Designing a minibinder against an HTH hxlR-type domain-containing protein

The target was an HTH hxlR-type domain-containing protein, with this sequence: MEDGTFKSPGYCDETDEDARQWDARSDCAVRKVADRIGDKWSVLVLAYLAERGHRFGELWRRIDGVSRRVLTVTLRQLERDGLVLRTVHPTVPPRVDYALTPLGETLHVTLRGLVTWAEEHEAEIAAARAAFDERAGAA

The starting binder was an 87-residue miniprotein: EEEEYTEEEVEEVARELRRIIRELREEGEEESPSFYEEVRRRAIRRHPGKRTLIDRLVDALEENFPPDELEEALEWYRRYVRRRRRR

Predicted starting complex, target first:
């Protein structure tokens, strides 16, 4: 009949605020951050801009393998997210500089921590991958 | 004096650069490694006396602007140069 209105312990249908629902929301702050750290071009741009400001052509030459189109999209997304500041200097001809915002600096520090973690655990991860591959190949 | 480019000369070269960029895009050459060299080459062929101005504008485009902003950058440059001439 209609007695299904009460929830028993162990079901997650009523308080579905876990990672599944978190991942489904397009405007969730965690998802937005995950999108940035999952994009290698964004990570590389943030890293170079943490060194100093750059012009578009400088970034393109320093980031091996990135097309100008992809770099364009990457810079716009970072600017849209408040992580990068684009400054037009009114010289003749005009000069345009990209730099990290303070918010962008904080994200870069966090990403550097992730890189450090990966480097510190590289051998352990490689061993796990090799062990997995041997079991899969032996099967 | 004789080294300075007039407003009309800058407008003429900027208009031609926009035209050449459109031509190369229609030819599917926008992603070519030689895109800016071809822009420069066509512009110089069409305006052989304007090499220094063409080189300066193309260098600035390549160094400072994403490819899909090139036409807007040329328009901004035209307007900026015009405003400065009032002095």
């Amino acid at each position: 009949m209609e007695d299904g209105t009460f929830k028993s312990p162990g079901y997650c249908d009523e308080t579905d605020e876990d990672a599944r629902q978190w991942d489904a929301r397009s405007d969730c702050a965690v998802r937005k951050v995950a999108d940035r750290i999952g994009d290698k071009w964004s990570v590389l741009v943030l890293a170079y801009l943490a060194e100093r400001g750059h012009r578009f052509g400088e970034l393109w030459r320093r980031i091996d393998g990135v097309s100008r189109r992809v770099l364009t999209v990457t810079l716009r997304q970072l600017e849209r997210d408040g992580l990068v500041l684009r400054t037009v200097h009114p010289t003749v001809p005009p000069r345009v500089d990209y730099a990290l915002t303070p918010l962008g600096e904080t994200l870069h520090v966090t990403l550097r921590g992730l890189v450090t973690w990966a480097e510190e655990h590289e051998a352990e991860i490689a061993a796990a991958r090799a062990a997995f591959d041997e079991r899969a190949g032996a099967a | 004096e004789e080294e300075e480019y007039t407003e009309e000369e800058v407008e003429e070269v900027a208009r031609e650069l926009r035209r050449i960029i459109r031509e190369l895009r229609e030819e599917g050459e926008e992603e070519s490694p030689s895109f800016y060299e071809e822009v420069r080459r066509r512009a110089i062929r069409r305006h052989p006396g304007k090499r220094t101005l063409i080189d300066r504008l193309v260098d600035a485009l390549e160094e400072n602007f994403p490819p899909d902003e090139l036409e807007e950058a040329l328009e901004w440059y035209r307007r900026y140069v015009r405003r400065r001439r009032r002095r």

Every structure and binding outcome here came from a model, and none was measured.

1. We begin with binder edits E31W+Y36A+Y77F: predicted binding weakened relative to the starting design, our initial reference. Binder E31, in a loop, had formed a salt bridge with target R69, Y36 in helix 2 had rested against target R68, and Y77 in helix 4 had covered target V92 and P93. The mutant could not be placed reliably, so its contacts were unknown, and the reference stood.

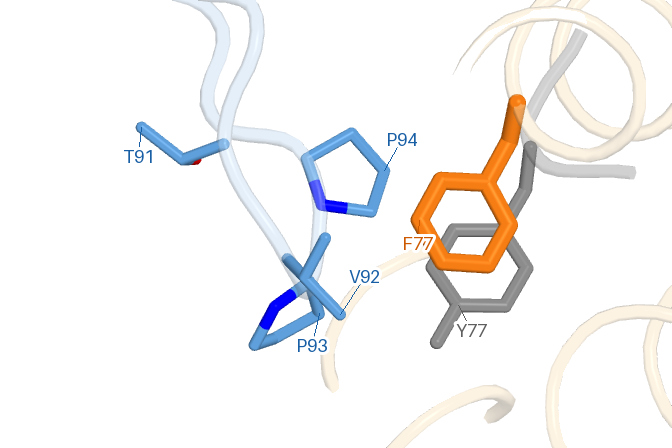
Y77F near target V92 and P93, with the old side chain in gray, the new one in orange and target residues in blue. The close-ups each come from a single predicted structure, whose polar contacts are dashed; some don't hold up in repeat predictions, and the text doesn't count them.

2. With the reference as the baseline, A73P+Y80E lowered predicted affinity. In binder helix 4, Y80 had hydrogen-bonded to the backbone of target P90 and leaned on target V92, whereas glutamate made no lasting contact. The new proline only grazed target P94, and binder Y77 came away from target P93. Those losses probably outweighed the small gain.

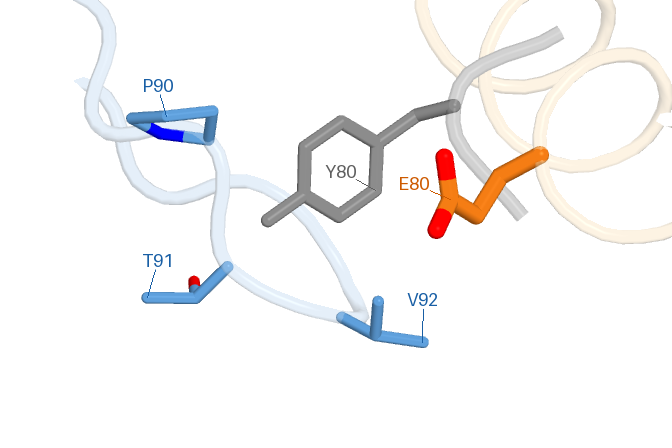
Y80E beside target P90, T91 and V92.

3. The short version for V10L+I21L+N64D: much worse predicted binding. The two helix 1 positions had made no stable target contact, but binder N64, in helix 3, had hydrogen-bonded to the target backbone at P94 and V96. Aspartate lacks asparagine's hydrogen-bond donor, a plausible cause, although there was no trustworthy model of the complex to confirm it.

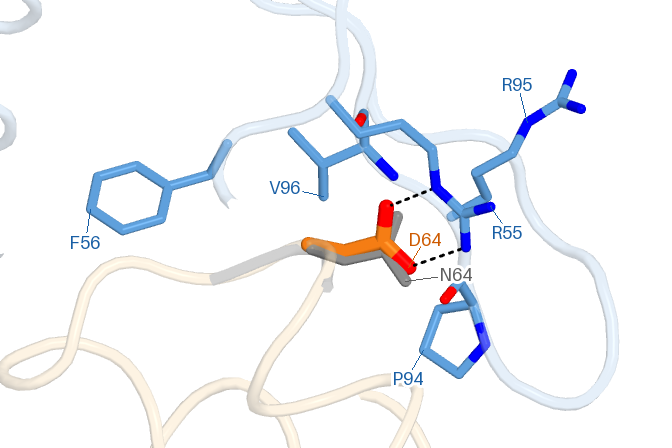
N64D with target P94, R95 and V96.

4. For E30Y+E63Y+P66I, the computed call was weaker binding than the reference. Binder E63, in helix 3, had formed salt bridges with target R55 and R61 and backbone hydrogen bonds with target F56 and G57. In the binder's loops, E30 had paired with target R69, and P66 had touched target F56 and T72. The new arrangement was uncertain, but removing two acids facing arginines probably hurt.

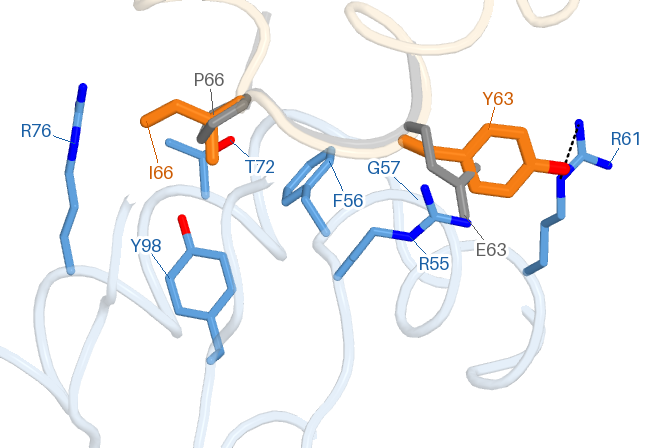
E63Y+P66I among target R55, F56, R61 and T72.

5. Against the reference, Y36F+E63F+P66G reduced modelled affinity. These edits removed the binder's hydroxyl near target R68, its charge facing target R55 and R61, and its proline ring against target F56 and T72. No dependable binding geometry emerged, and the three effects could not be separated.

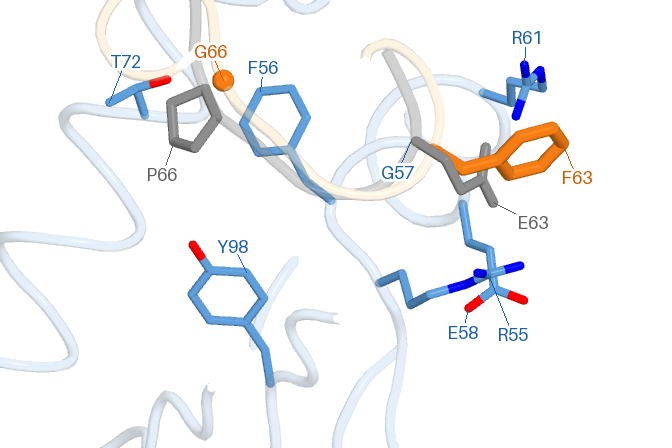
E63F+P66G near target R55, F56, R61 and T72.

6. In brief, N64W+W76L+Y80T was expected to bind worse. Binder W64 lay against target R55, R95 and V96 but lacked asparagine's hydrogen bonds, and binder E63 lost its backbone bond to target F56. In helix 4, L76 kept target P94 but gave up P90, while T80 only brushed the same target loop. Extra bulk at position 64 apparently could not repay these losses.

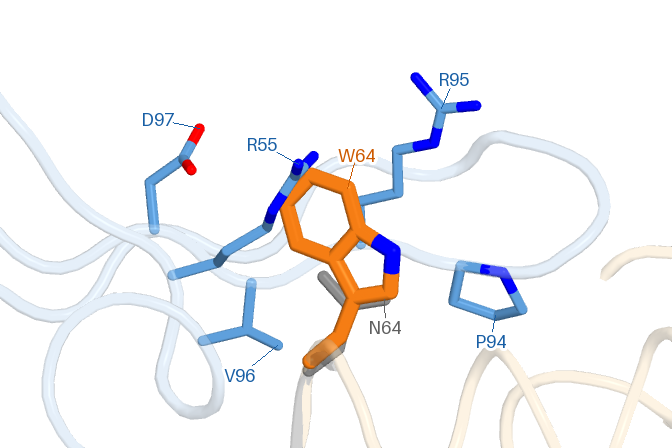
N64W alongside target R55, P94, R95 and V96.

7. The call on E2L+E31D+P66G was improved predicted binding, and this mutant became the reference. Near the binder's N terminus, L2 reached target V92 and P93, a nonpolar patch that glutamate had left alone. Binder D31 preserved the salt bridge to target R69. Binder G66 scarcely met target F56 and T72, and binder P67 also lost touch with target F56. The leucine contact seemed the likeliest benefit, though it was never tested alone.

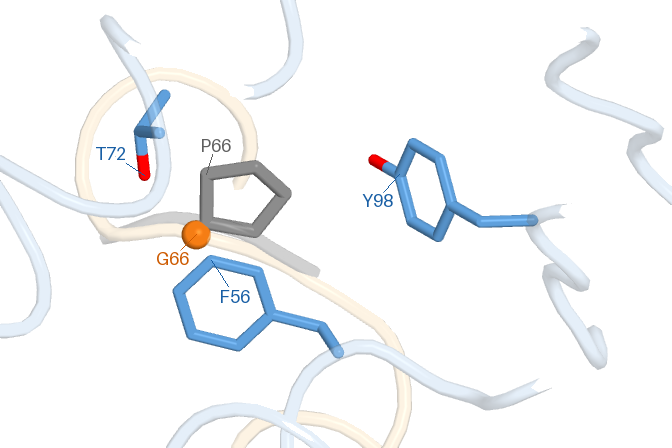
P66G near target F56, T72 and Y98.

8. With the new reference as the baseline, D31F+E63V+N64D sharply lowered predicted affinity. The binder gave up acids that had paired with target R69, R55 and R61, along with the amide that had bonded to the target backbone at P94 and V96. Any of these could have mattered, and the mutant's position on the target remained unresolved.

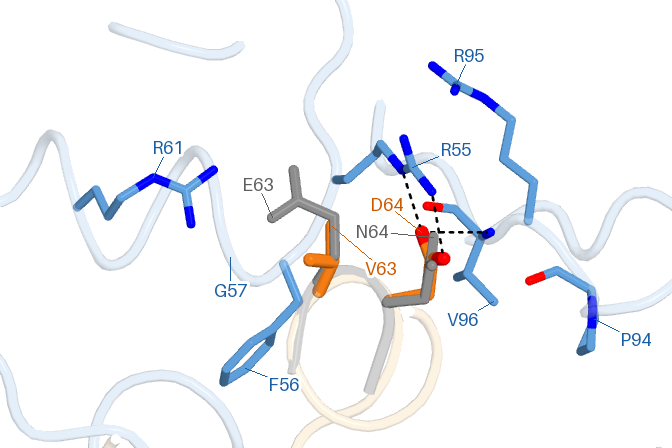
E63V+N64D with target R55, R61, P94 and V96.

9. The short version for E30A+E69L: far worse expected binding. Both binder loop glutamates had made salt bridges, E30 to target R69 and E69 to target R86. Alanine held no persistent contact, and leucine only skimmed target R86. This suggested that at least one of those charge pairs was important.

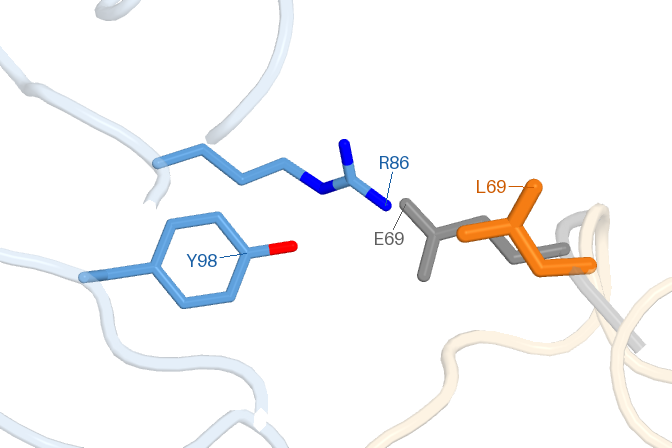
E69L beside target R86 and Y98.

10. For E30R+Y36M+F65I, computed binding weakened greatly relative to the reference. Binder R30 put a positive charge where glutamate had paired with target R69. The binder also lost two aromatic rings, Y36 against target R68 and loop residue F65 against target P94 and V96. Repulsion and poorer packing were reasonable suspects, but no reliable complex showed either.

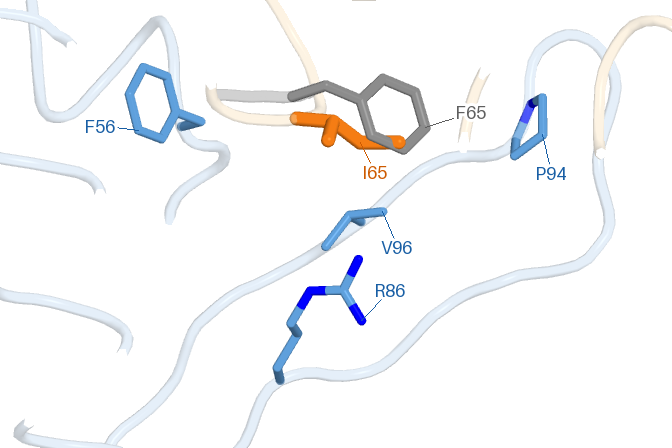
F65I among target F56, R86, P94 and V96.

11. Compared with the reference, D68M+A73P+Y77M raised predicted affinity, and all three edits were carried forward. Binder loop residue 68 traded a salt bridge with target R76 for packing against target R69 and T72. In helix 4, P73 settled on target P94, and M77 on target V92 and P93. Elsewhere, binder P33 gained a backbone hydrogen bond to target R68, binder L57 met target P93, and binder E69 met target T72. This broader fit apparently outweighed binder E69 losing target R86, and binder N64 losing its bond to target P94 and its packing against target V96. A73P had also appeared in mutant 2, so the surrounding sequence seemed to matter.

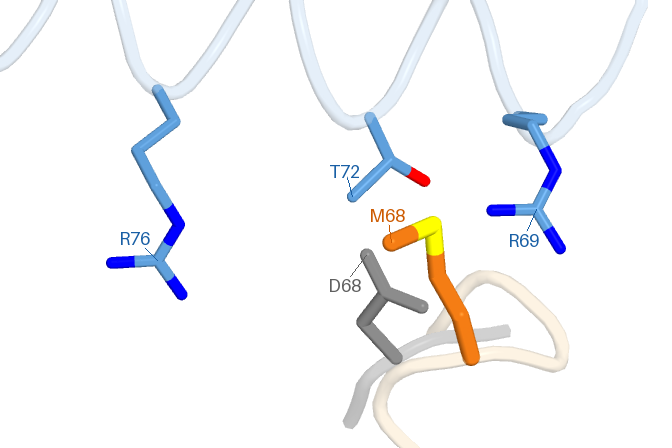
D68M with target R69, T72 and R76.

12. Put briefly, E62Y+E63R+P73I was predicted to bind much worse. In binder helix 3, E62 had paired with target R68, and E63 with target R55 and R61. One charge was now removed and the other reversed, which probably repelled those arginines. The binder proline against target P94 was also replaced, and the resulting contacts could not be assigned.

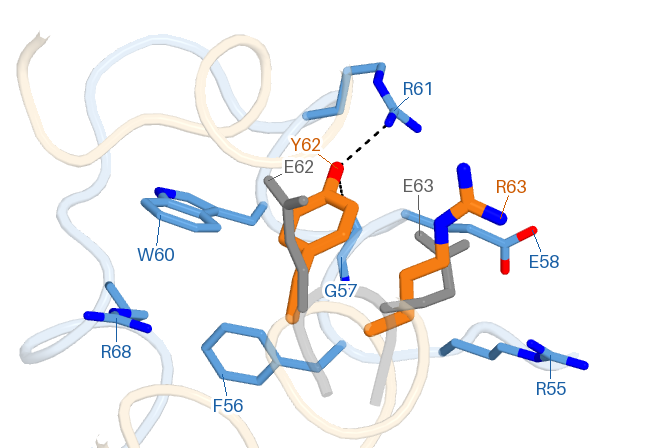
E62Y+E63R near target R55, W60, R61 and R68.

13. The modelled call on Y36D+E63Q+Y80M was greatly weakened binding. Binder Q63 kept the backbone bonds to target F56 and G57 and hydrogen-bonded to target R61, but both salt bridges vanished. Binder D36 gained a salt bridge to target R68, and binder position 80 shifted from target V92 to P90. Binder E30, P33 and L57 lost their contacts too. Since glutamine nearly matches glutamate in shape, this hinted that charge mattered at position 63, without isolating it.

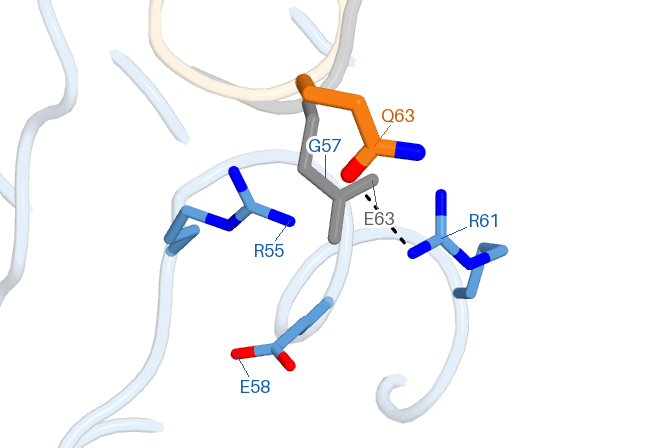
E63Q beside target R55, G57, E58 and R61.

14. Taking the reference as the baseline, D31W+A60F+E63T cut predicted affinity steeply. The binder lost its acids at 31, facing target R69, and at 63, facing target R55 and R61. Binder A60, in helix 3, had sat against target P93, where phenylalanine may have been too large. Without a credible bound structure, that crowding remained a guess.

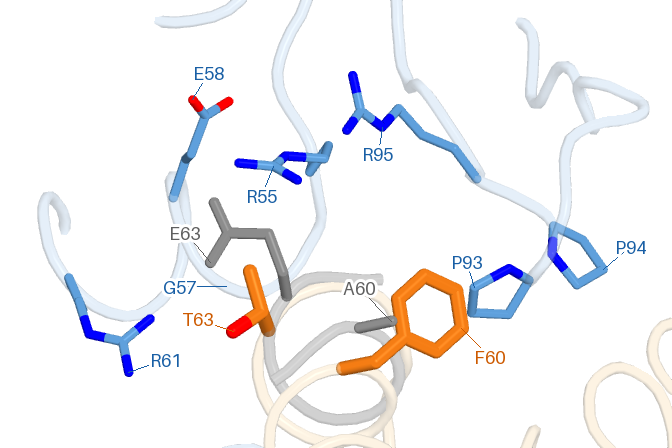
A60F+E63T with target R55, R61, P93 and P94.

15. The short version for E7Y+Y80E: better predicted binding, and a new reference. Binder position 7, in helix 1, had no lasting target contact before or after. Binder E80 lay against target V92, as tyrosine had. Binder D31 exchanged its packing and salt bridge with target R69 for a hydrogen bond to that residue's backbone, and binder E72 lost a salt bridge to target R86. These contacts did not explain the gain. Unlike in mutant 2, however, Y80 had no hydrogen bond to lose, which may have made it easier to replace.

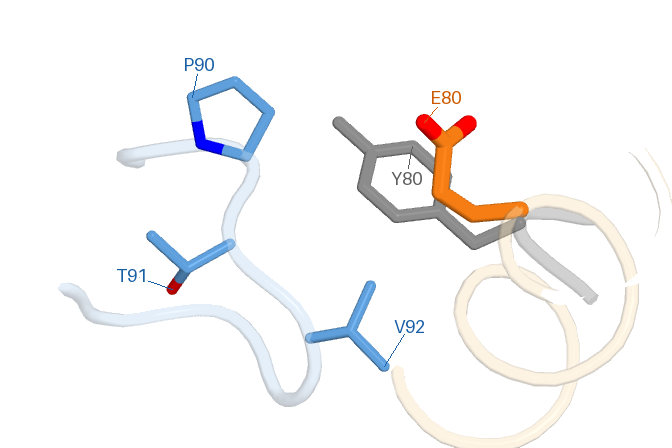
Y80E near target P90, T91 and V92.

16. For G66D+R84Q, the computed call was far weaker binding than the reference. Binder D66 pressed against target F56 and T72, where glycine had left room, and binder M68 and E69 both came off target T72. In helix 4, Q84 lost a faint contact with target P90. Although binder D31 regained its salt bridge to target R69, a charge beside the target's phenylalanine may have unsettled the binder loop around position 66.

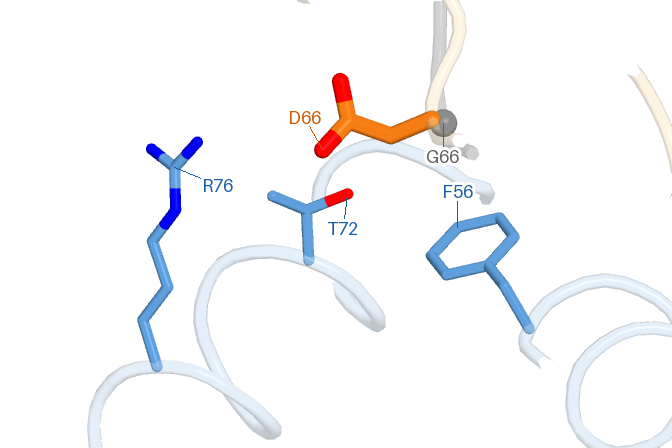
G66D alongside target F56, T72 and R76.

17. Set against the reference, E30N+Y36R+E63F greatly lowered expected affinity. The binder lost acids that had paired with target R69, R55 and R61, and gained an arginine where tyrosine had rested on target R68. The complex could not be modelled with confidence, but a more positive binder face probably suited these arginines poorly.

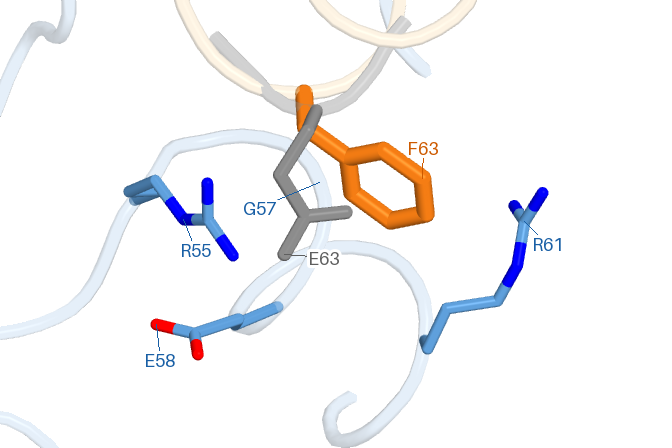
E63F among target R55, G57, E58 and R61.

The best design overall was mutant 15, which carried E2L+E7Y+E31D+P66G+D68M+A73P+Y77M+Y80E. It was predicted to bind far better than the starting design, with a confidently modelled interface.

Its sequence was: ELEEYTYEEVEEVARELRRIIRELREEGEEDSPSFYEEVRRRAIRRHPGKRTLIDRLVDALEENFGPMELEEPLEWMRREVRRRRRR

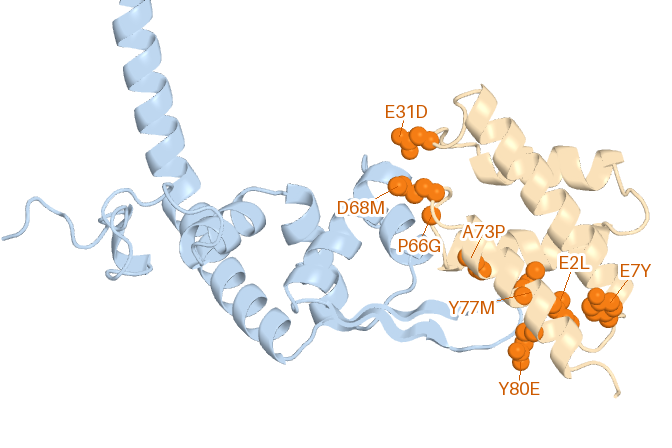
The whole final complex, with the target in pale blue, the binder in pale orange and side chains that differ from the start as orange spheres.

So what did this target want? First, the predictions favored acids facing its arginines: binder E63 at target R55 and R61, E62 at target R68, E30 at target R69, and E69 at target R76. Every mutant that replaced binder E63 or E30 fared worse, as did every one that replaced binder Y36 against target R68, although those edits always came with others.

Second, they favored nonpolar cover for the target's proline-rich stretch from P90 to V96. Binder L2, L57, A60, F65, P73, W76 and M77 supplied it, while the amide of binder N64 bonded to the target backbone at V96. Near target F56 and T72, the preferred binder loop had glycine at 66 and methionine at 68.

The predictions argued against neutral or positive residues at binder positions 30 and 63, aspartate or tryptophan at 64, and aspartate at 66. On the evidence of these combined edits, they favored keeping the main charge pairs and backbone bonds while adding nonpolar contact around them.